Side-chain requirements for a minibinder against a Marinicella hemerythrin-domain protein

A protein surface crowded with charges poses an awkward problem for a binder. Charged groups are already well solvated, and a partner that covers them must repay the lost water with suitably placed polar groups of its own. The site considered here, on the hemerythrin HHE cation binding domain-containing protein from Marinicella, was of this kind: a helical face rich in carboxylates, interspersed with arginines, histidines and a few aliphatic side chains.

The target sequence was: MKIFKSIEQDHHIQRQLVDQLLATSGESDERKQIFADLKKELSAHADAEERYFYVPLIKLDSTQESARHAIAEHHEIDELVKQLEQTEYSSPTWLKYAKDLGHKVNHHLAEEEQDYFPVAQKILSDDRAQQLGDEYLSAMLQARTG

The starting design, a helical minibinder of 76 residues, was: SAKRREIRRLEREIRRVDREEDAALDRKERRWDELEEAGGSLDEFSDPRSEAGRFTKAALKEKRRLRRRIEELRRQ

Structure prediction before any mutation:
């Protein structure tokens, strides 16, 4: 499977987890579990995507600025996750920060899929995209089972 | 002109920030390679998550500031 498809499948998982998180109420085991799942998924995806997609692309003039932007947005998402972790689950502030996280995640995923992936698809050969996809999936498997 | 010289100075500063960011990402990639050779996983490398992540965010913020200043000068 090429890296674009693998990443988009994981983006779908992230969107589902964000929607589920925002549908929870107050302090509940459901909210805690969904947030833990989202945190793990976001972290694993960002690391694998940077290693096997954006770091290769930063070396190319046509994609380097987009790659730098995406890497910086991964860190911004990490900060929003940490902010939410430090907030009481039942607090009204928790929902505000969860919405901020959800908005940033959704914006970031849309930007990648609509703006960055089409350019990268023109640049990466099919063989290279397949190789990177295999490496990405291996890294995601390790992160999910470790 | 003084305005044009200042714009070129700001553009050079953006390129310097890019080069420093490249060095940070190269260090991150080397550390990933070392971890992989030792049999580790990307989870072990993840937080805060990495020095490179903090650096890339700071670089983006600084470049936004520099670009905003360039736009202001071009409008004068």
């Amino acid at each position: 499977m090429k890296i674009f498809k693998s990443i988009e499948q994981d983006h779908h998982i992230q969107r589902q987890l964000v929607d589920q998180l925002l549908a929870t109420s107050g302090e509940s085991d459901e909210r805690k579990q969904i947030f833990a799942d989202l945190k793990k998924e976001l972290s694993a995806h960002a690391d694998a995507e940077e290693r096997y997609f954006y770091v290769p692309l930063i070396k190319l003039d046509s994609t380097q600025e987009s790659a730098r932007h995406a890497i910086a947005e991964h860190h911004e998402i990490d900060e929003l996750v940490k902010q939410l972790e430090q907030t009481e689950y039942s607090s009204p502030t928790w929902l505000k920060y969860a919405k901020d996280l959800g908005h940033k995640v959704n914006h970031h995923l849309a930007e990648e899929e609509q703006d960055y992936f089409p350019v990268a698809q023109k640049i990466l050969s099919d063989d290279r995209a397949q190789q990177l996809g295999d490496e990405y999936l291996s890294a995601m498997l390790q992160a999910r089972t470790g | 002109s003084a305005k044009r010289r200042e714009i070129r100075r700001l553009e050079r500063e953006i390129r310097r920030v890019d080069r420093e960011e490249d060095a940070a990402l190269d260090r991150k990639e080397r550390r990933w390679d070392e971890l992989e050779e030792a049999g580790g996983s990307l989870d072990e490398f993840s937080d805060p998550r990495s020095e490179a992540g903090r650096f890339t965010k700071a670089a983006l913020k600084e470049k936004r500031r520099l670009r905003r200043r360039i736009e202001e000068l071009r409008r004068q």

All structures and binding outcomes described here were predicted computationally, and none came from an assay. In each trial, a script made one or more substitutions in the current lead, meaning the best design so far, and the variant was compared with that lead. The starting design held this role at the outset and met the target with two helices.

In the first trial, Trp32Gly made predicted affinity much lower. The tryptophan, on the binder's first helix, had rested against the target's Glu50, Arg51 and Val55, whereas the glycine variant could not be placed reliably on the target. Glycine both removes a broad packing surface and tends to destabilize helices, and either effect may have contributed.

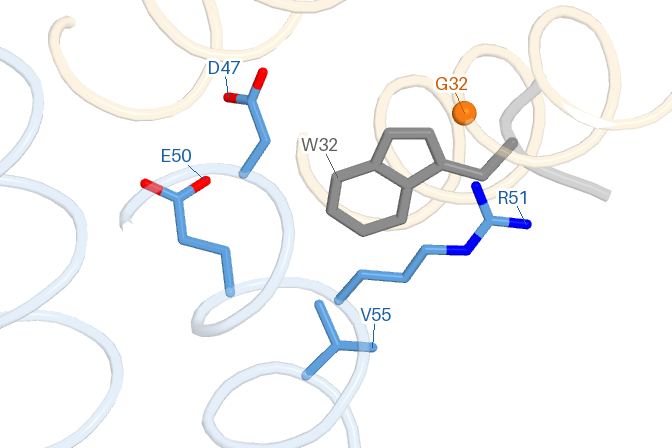
Trp32Gly, with the old side chain in gray, the new residue in orange and the target's Asp47, Glu50, Arg51 and Val55 in blue. Dashes in these pictures mark polar contacts in a single prediction; the discussion ignores those that don't recur across predictions.

Asp22Gln/Arg49Tyr gave a far lower predicted affinity. In the lead, Asp22 formed a salt bridge with the target's Arg68, while Arg49, on the binder's second helix, hydrogen-bonded to target Ser43 and paired with target Asp78. Both substitutions removed a charge complementary to the site, but the variant had no dependable bound model, and their effects could not be separated.

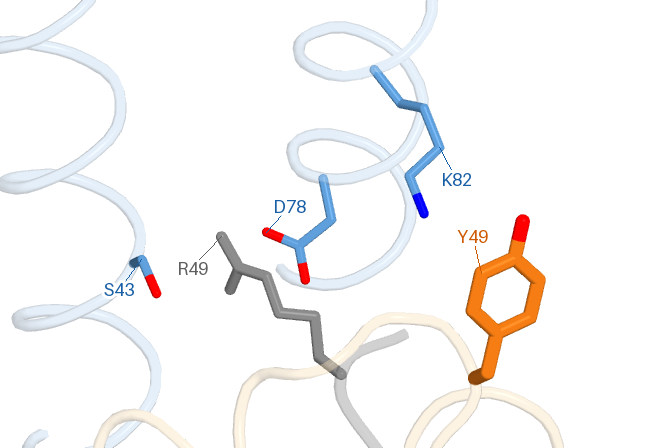
Arg49Tyr, superimposed on the earlier design's pose, with the target's Ser43, Asp78 and Lys82.

With Arg49Leu/Arg67Tyr, predicted affinity was lower. The leucine made no persistent contact in place of those of Arg49, and the tyrosine offered the target's Glu65 a hydrogen bond where Arg67 had made a salt bridge. A new ion pair between binder Lys28 and target Asp47 apparently did not make up the difference.

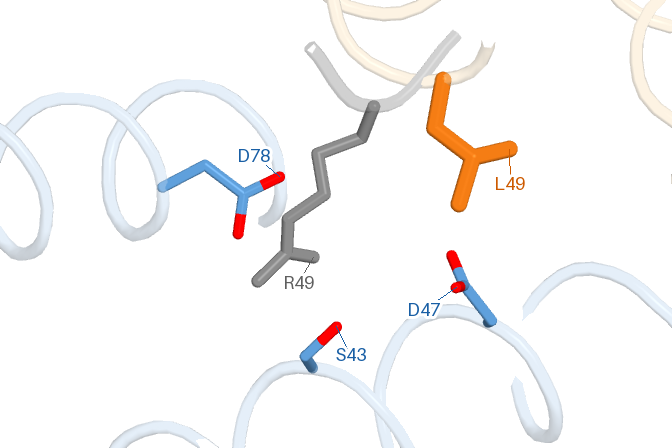
Arg49Leu beside the target's Ser43, Asp47 and Asp78.

Arg67Lys left predicted affinity essentially unchanged and was not retained. Lysine preserved the salt bridge to the target's Glu65, and binder Phe45 gained a contact with target Asp47. This suggested that either cationic side chain could serve at position 67.

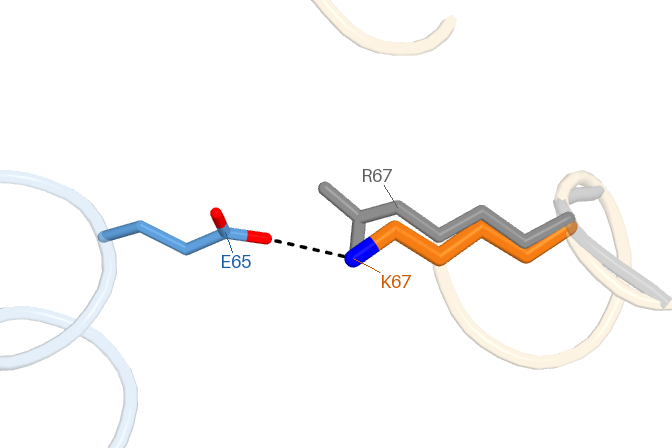
Arg67Lys and the target's Glu65.

The next trial, Asp22Ala/Arg54Lys, lowered predicted affinity. Alanine could not reproduce the aspartate's pairing with target Arg68, and lysine replaced an arginine that had lain against target His75. The lost charge seemed the likelier cause, although the variant's binding mode was uncertain and neither substitution was examined alone.

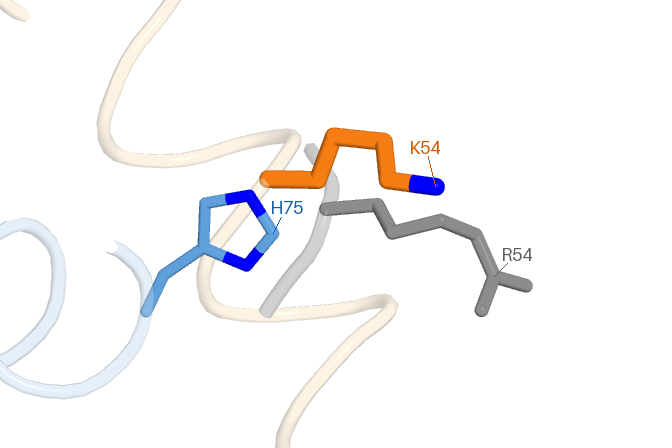
Arg54Lys next to the target's His75.

For Asp33Tyr, predicted affinity was lower than that of the current lead. The aspartate had formed a salt bridge with the target's Arg51, which a neutral phenol cannot do. That loss was a plausible explanation, but the modelled complex was too uncertain to show what the tyrosine did instead.

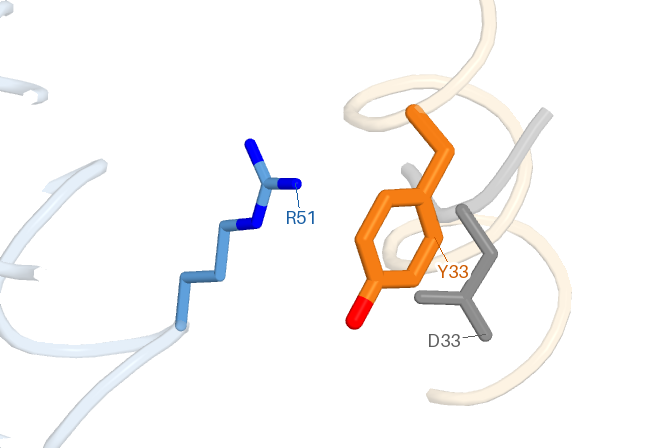
Asp33Tyr with the target's Arg51.

Thr56Leu resulted in lower predicted affinity. Like threonine, leucine sat against the target's Ile71 and Ala72, but the surrounding interface shifted. Binder Lys28 and Leu60 gained packing with target Glu50 and His69, respectively, while binder Lys57 lost its packing with target Glu79, and binder Asp18 came close to the like charge of target Glu65. The leucine may therefore have been accommodated at a cost elsewhere.

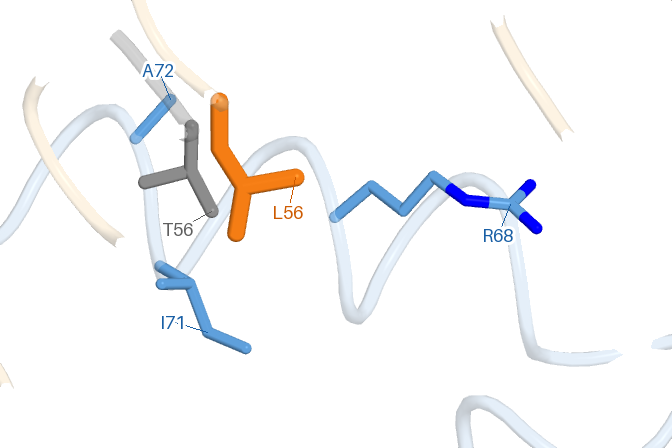
Thr56Leu among the target's Arg68, Ile71 and Ala72.

After Glu29Thr, predicted affinity was about the same. The glutamate had only grazed the target's Val55 and Lys59, and threonine still brushed the valine, so little was given up or gained.

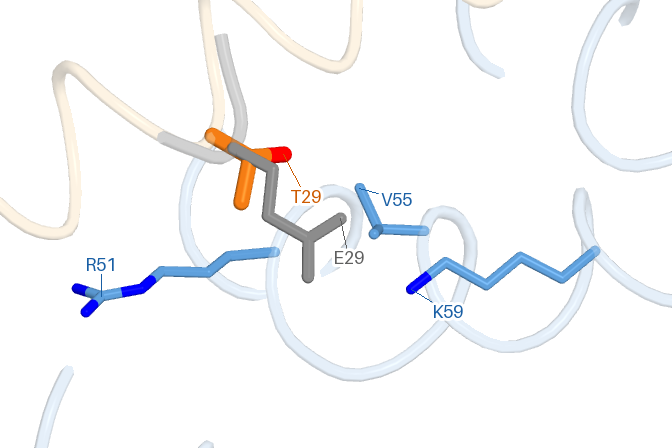
Glu29Thr near the target's Arg51, Val55 and Lys59.

Reversing the charge at that position, with Glu29Lys, made no appreciable difference to predicted affinity. The lysine found no stable partner, and the model lost both the hydrogen bond from binder Arg49 to target Ser43 and the packing of binder Arg54 against target His75. Position 29 thus appeared tolerant, and neither lost contact seemed decisive. The starting design remained the lead.

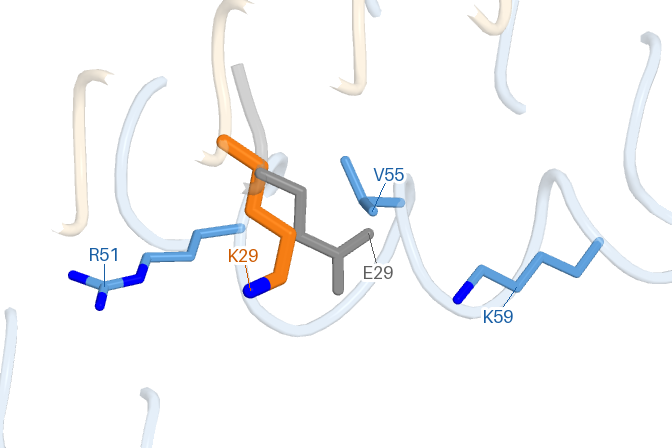
Glu29Lys near the target's Arg51, Val55 and Lys59.

Arg49Asn sharply lowered predicted affinity, and no trustworthy bound arrangement emerged. Because this substitution stood alone, it showed that the arginine itself mattered to the prediction. Asparagine can form hydrogen bonds, but it is short and neutral, and it presumably could not replace a side chain that reached the target's Ser43 while countering the charge of its Asp78.

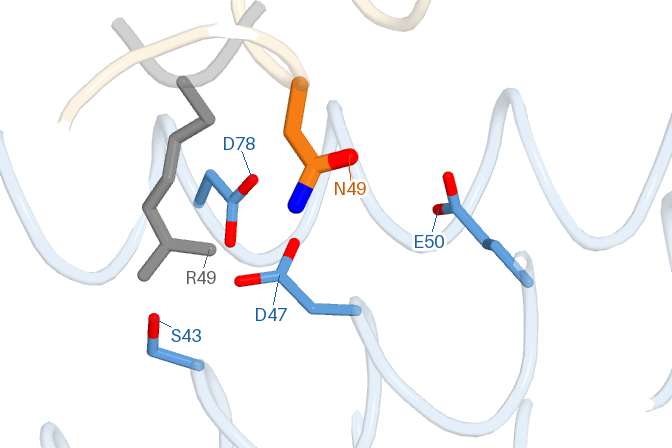
Arg49Asn, superimposed on the earlier design's pose, with the target's Ser43, Asp47, Glu50 and Asp78.

Thr56Ile gave higher predicted affinity, and the variant became the current lead. Where threonine had touched the target's Ile71 and Ala72, isoleucine met its Arg68 and Ile71. Binder Leu42 also gained packing with target Ala139, and binder Ser46 a hydrogen bond to target Ser43. Since leucine at position 56 had been unfavorable, hydrophobicity alone was an insufficient explanation. Isoleucine keeps the beta-branching of threonine, and it may have added nonpolar surface in a shape that fitted better.

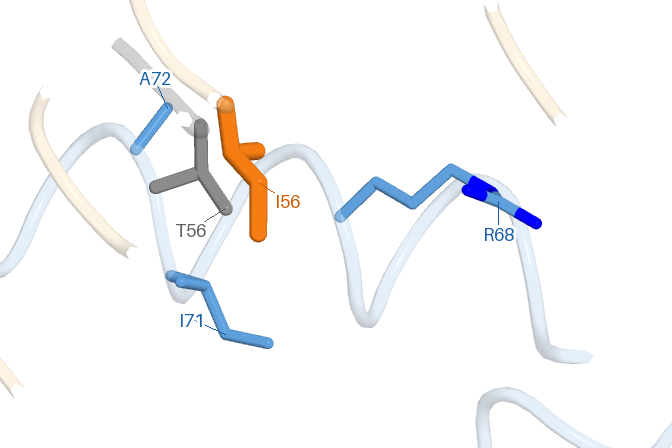
Thr56Ile among the target's Arg68, Ile71 and Ala72.

On this new background, Leu42His/Gly53Ile made predicted affinity much lower. The leucine had lain against the target's Asp47, Ala48 and Ala139, and the glycine had made glancing contact with its Ile71 and His75. Without a reliable model of the variant complex, this trial alone could not assign the loss to either substitution.

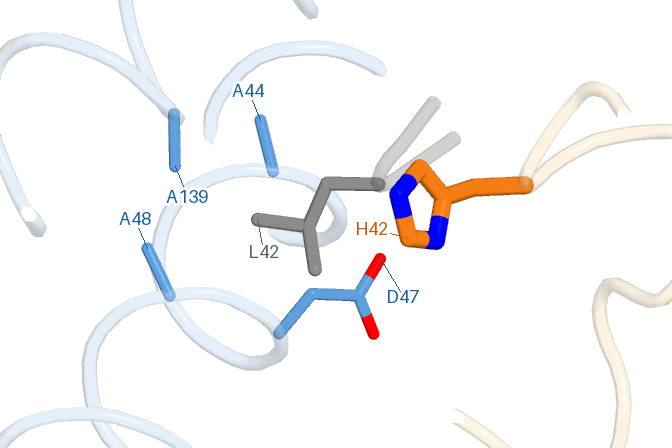
Leu42His, superimposed on the earlier design's pose, with the target's Ala44, Asp47, Ala48 and Ala139.

Gly53His produced a far lower predicted affinity. The histidine made contacts that glycine had not, hydrogen-bonding to the target's Glu50 and pressing against that residue and target His74 and His75. However, binder Arg49 lost its packing with target Ala46 and Glu50, and the hydrogen bond from binder Ser46 to target Ser43 disappeared. A bulky residue one helical turn from the arginine probably intruded on space that it needed.

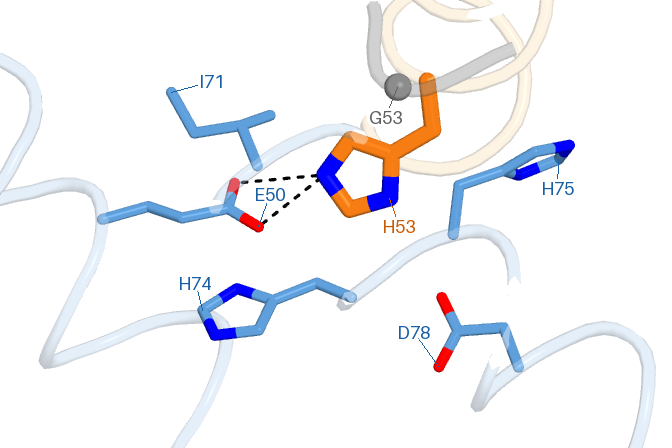
Gly53His with the target's Glu50, Ile71, His74, His75 and Asp78.

When Leu42His was made alone, predicted affinity was higher, and the substitution joined Thr56Ile in the current lead. Histidine kept the packing against the target's Asp47, added a hydrogen bond to it, and touched target Ala44 and Ala143 in place of Ala48 and Ala139. A ring able both to pack and to hydrogen-bond plausibly suited a carboxylate flanked by alanines. The result also implicated Gly53Ile in the earlier paired loss.

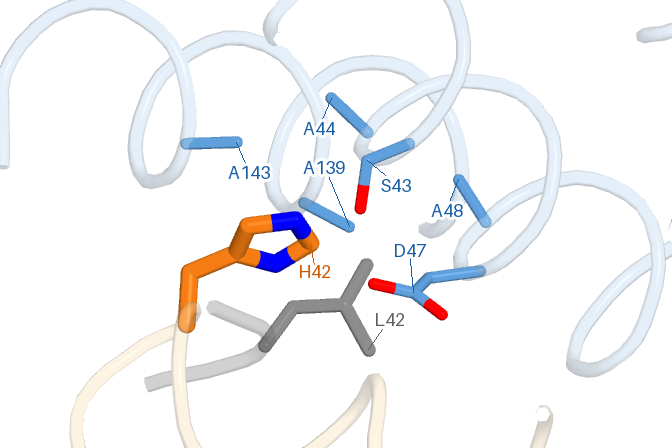
Leu42His with the target's Ser43, Ala44, Asp47, Ala48, Ala139 and Ala143.

Asp22Leu/Arg67Asp lowered predicted affinity. The leucine only skimmed the target's Ile58 and Arg68, forfeiting the salt bridge to the latter, and the new aspartate made no lasting contact where arginine had paired with target Glu65. Poorer charge complementarity was the likely cause, though the share of each position was unresolved.

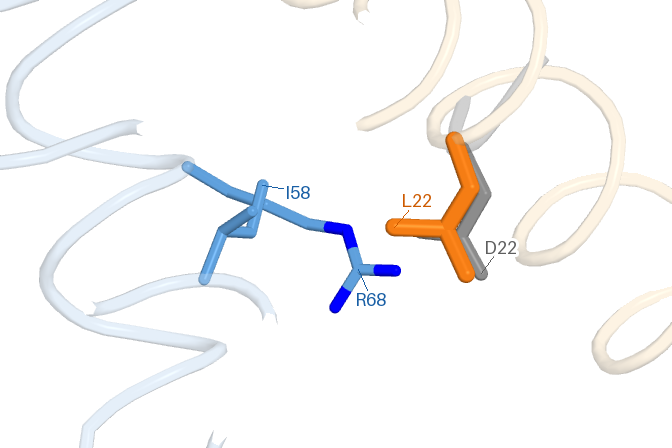
Asp22Leu beside the target's Ile58 and Arg68.

Gly53His was then made in the lead carrying His42, and predicted affinity was much lower. The new histidine hydrogen-bonded to the target's Glu50 and Asp78 and leaned on its Glu50 and His75. Some packing was gained elsewhere, including binder Asp18 against target Arg68, but binder Glu29 lost a salt bridge to target Lys59, and binder Ser46 a hydrogen bond to target Asp47. Binder Leu25 also moved from target Ile58 to Ile71. Changes on both helices suggested that the added bulk altered how the binder was seated.

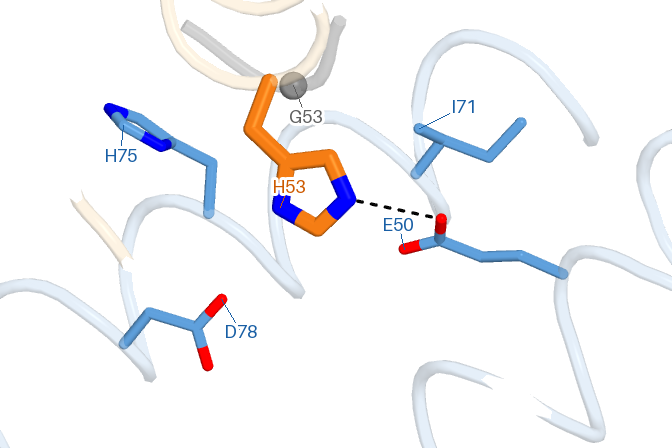
Gly53His with the target's Glu50, Ile71, His75 and Asp78.

With Trp32Phe/Arg54Ala, predicted affinity was higher, and both substitutions were carried forward. Phenylalanine lay against the target's Asp47 and Arg51, where tryptophan had covered its Glu50 and Arg51, and alanine maintained the contact with target His75. Binder Asp18, Leu25 and Glu29 gained packing with target Arg68, Ile71 and Arg51, respectively. In exchange, binder Glu29 lost its salt bridge to target Lys59, and binder Ser46 its hydrogen bonds to target Ser43 and Asp47. The smaller side chains may have let the first helix settle more closely, but neither substitution could be credited individually.

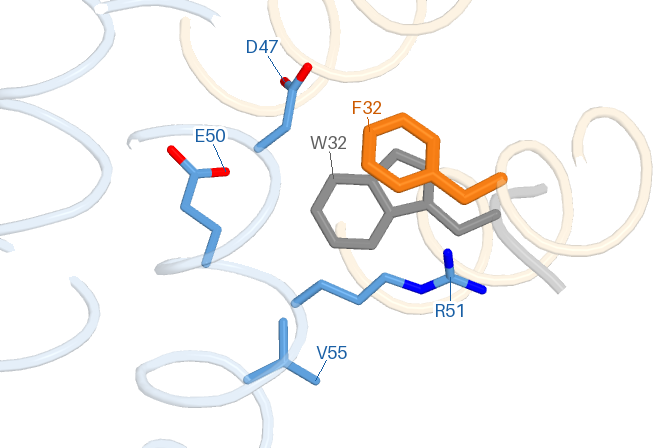
Trp32Phe with the target's Asp47, Glu50, Arg51 and Val55.

Asp18Trp led to lower predicted affinity. The aspartate had engaged the target's Arg68 through a salt bridge, a backbone hydrogen bond and packing. Tryptophan offered only packing, against target Gln64 and Arg68, and binder Glu21 ceased to pack against that arginine. Aromatic surface appeared to be a poor exchange for a carboxylate here.

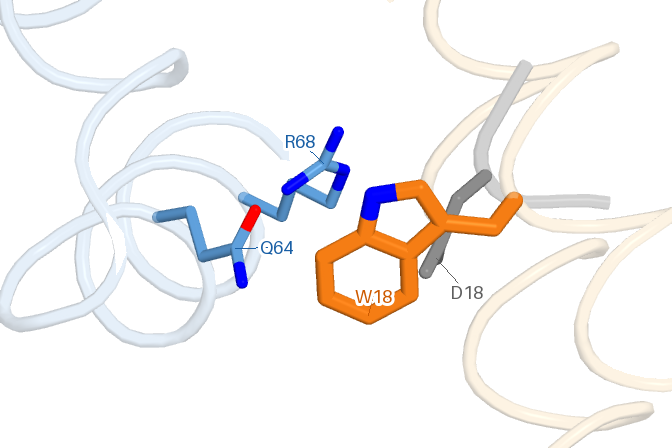
Asp18Trp beside the target's Gln64 and Arg68.

Introduced into the lead that now included Phe32 and Ala54, Gly53His left predicted affinity far lower. The histidine again hydrogen-bonded to the target's Glu50 and contacted its His74 and His75. Meanwhile, binder Arg49, Ala54 and Ile56 lost their packing with target Ala46, His75 and Arg68, respectively, consistent with a side chain propping the second helix away from the surface.

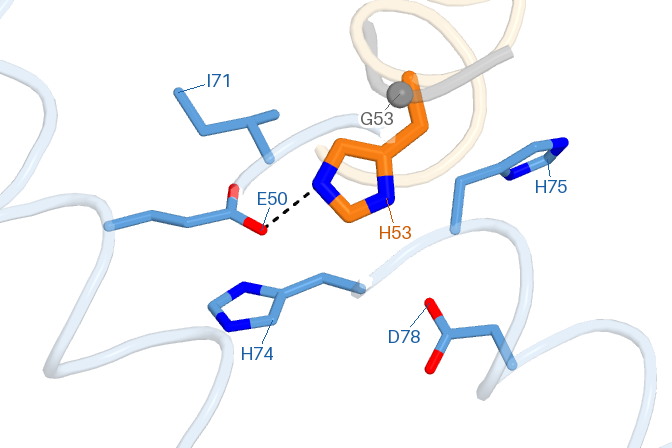
Gly53His among the target's Glu50, Ile71, His74, His75 and Asp78.

The best design overall carried Trp32Phe/Leu42His/Arg54Ala/Thr56Ile. Its predicted affinity was much higher than that of the starting design, and its interface was modelled with confidence.

Its sequence was: SAKRREIRRLEREIRRVDREEDAALDRKERRFDELEEAGGSHDEFSDPRSEAGAFIKAALKEKRRLRRRIEELRRQ

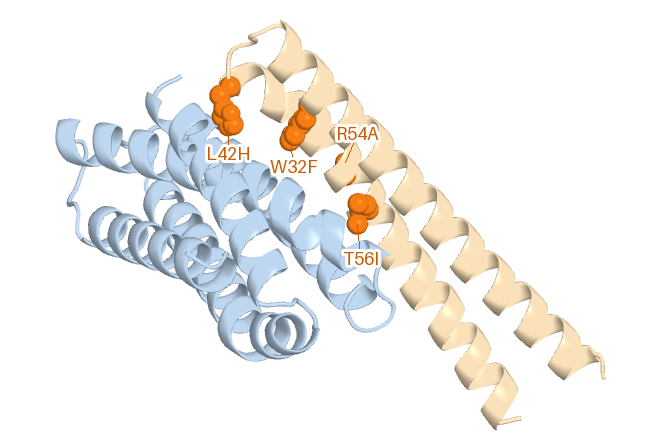
The whole final complex, with the target in pale blue, the binder in pale orange and the side chains that differ from the start as orange spheres.

Taken together, the predictions favored a binder that answered the target's charges locally. On the first helix, Asp18, Glu21 and Asp22 paired with target Arg68, and Glu29, Asp33 and Glu36 with target Arg51, although position 29 had tolerated change in the starting design. On the second helix, Arg49 paired with target Asp47 and Asp78, and either arginine or lysine at position 67 suited target Glu65. The evidence for keeping a charged residue was most direct at binder positions 49, 18 and 33, since position 22 was changed only in combination. The salt bridges from binder Lys28 and Lys57 to target Glu50 and Glu79, and the packing of binder Leu25 against target Ile71, were present but never probed by substitution.

Between these charges, the predictions favored side chains of fitting shape: an aromatic ring at binder position 32, a hydrogen-bonding histidine at 42, isoleucine rather than leucine at 56, and glycine at 53. Alanine sufficed at 54, at least alongside Phe32. They disfavored neutralizing the principal salt bridges, stripping position 32 of its side chain, and placing bulk at position 53, where the new contacts made by histidine consistently came with a large loss of predicted affinity.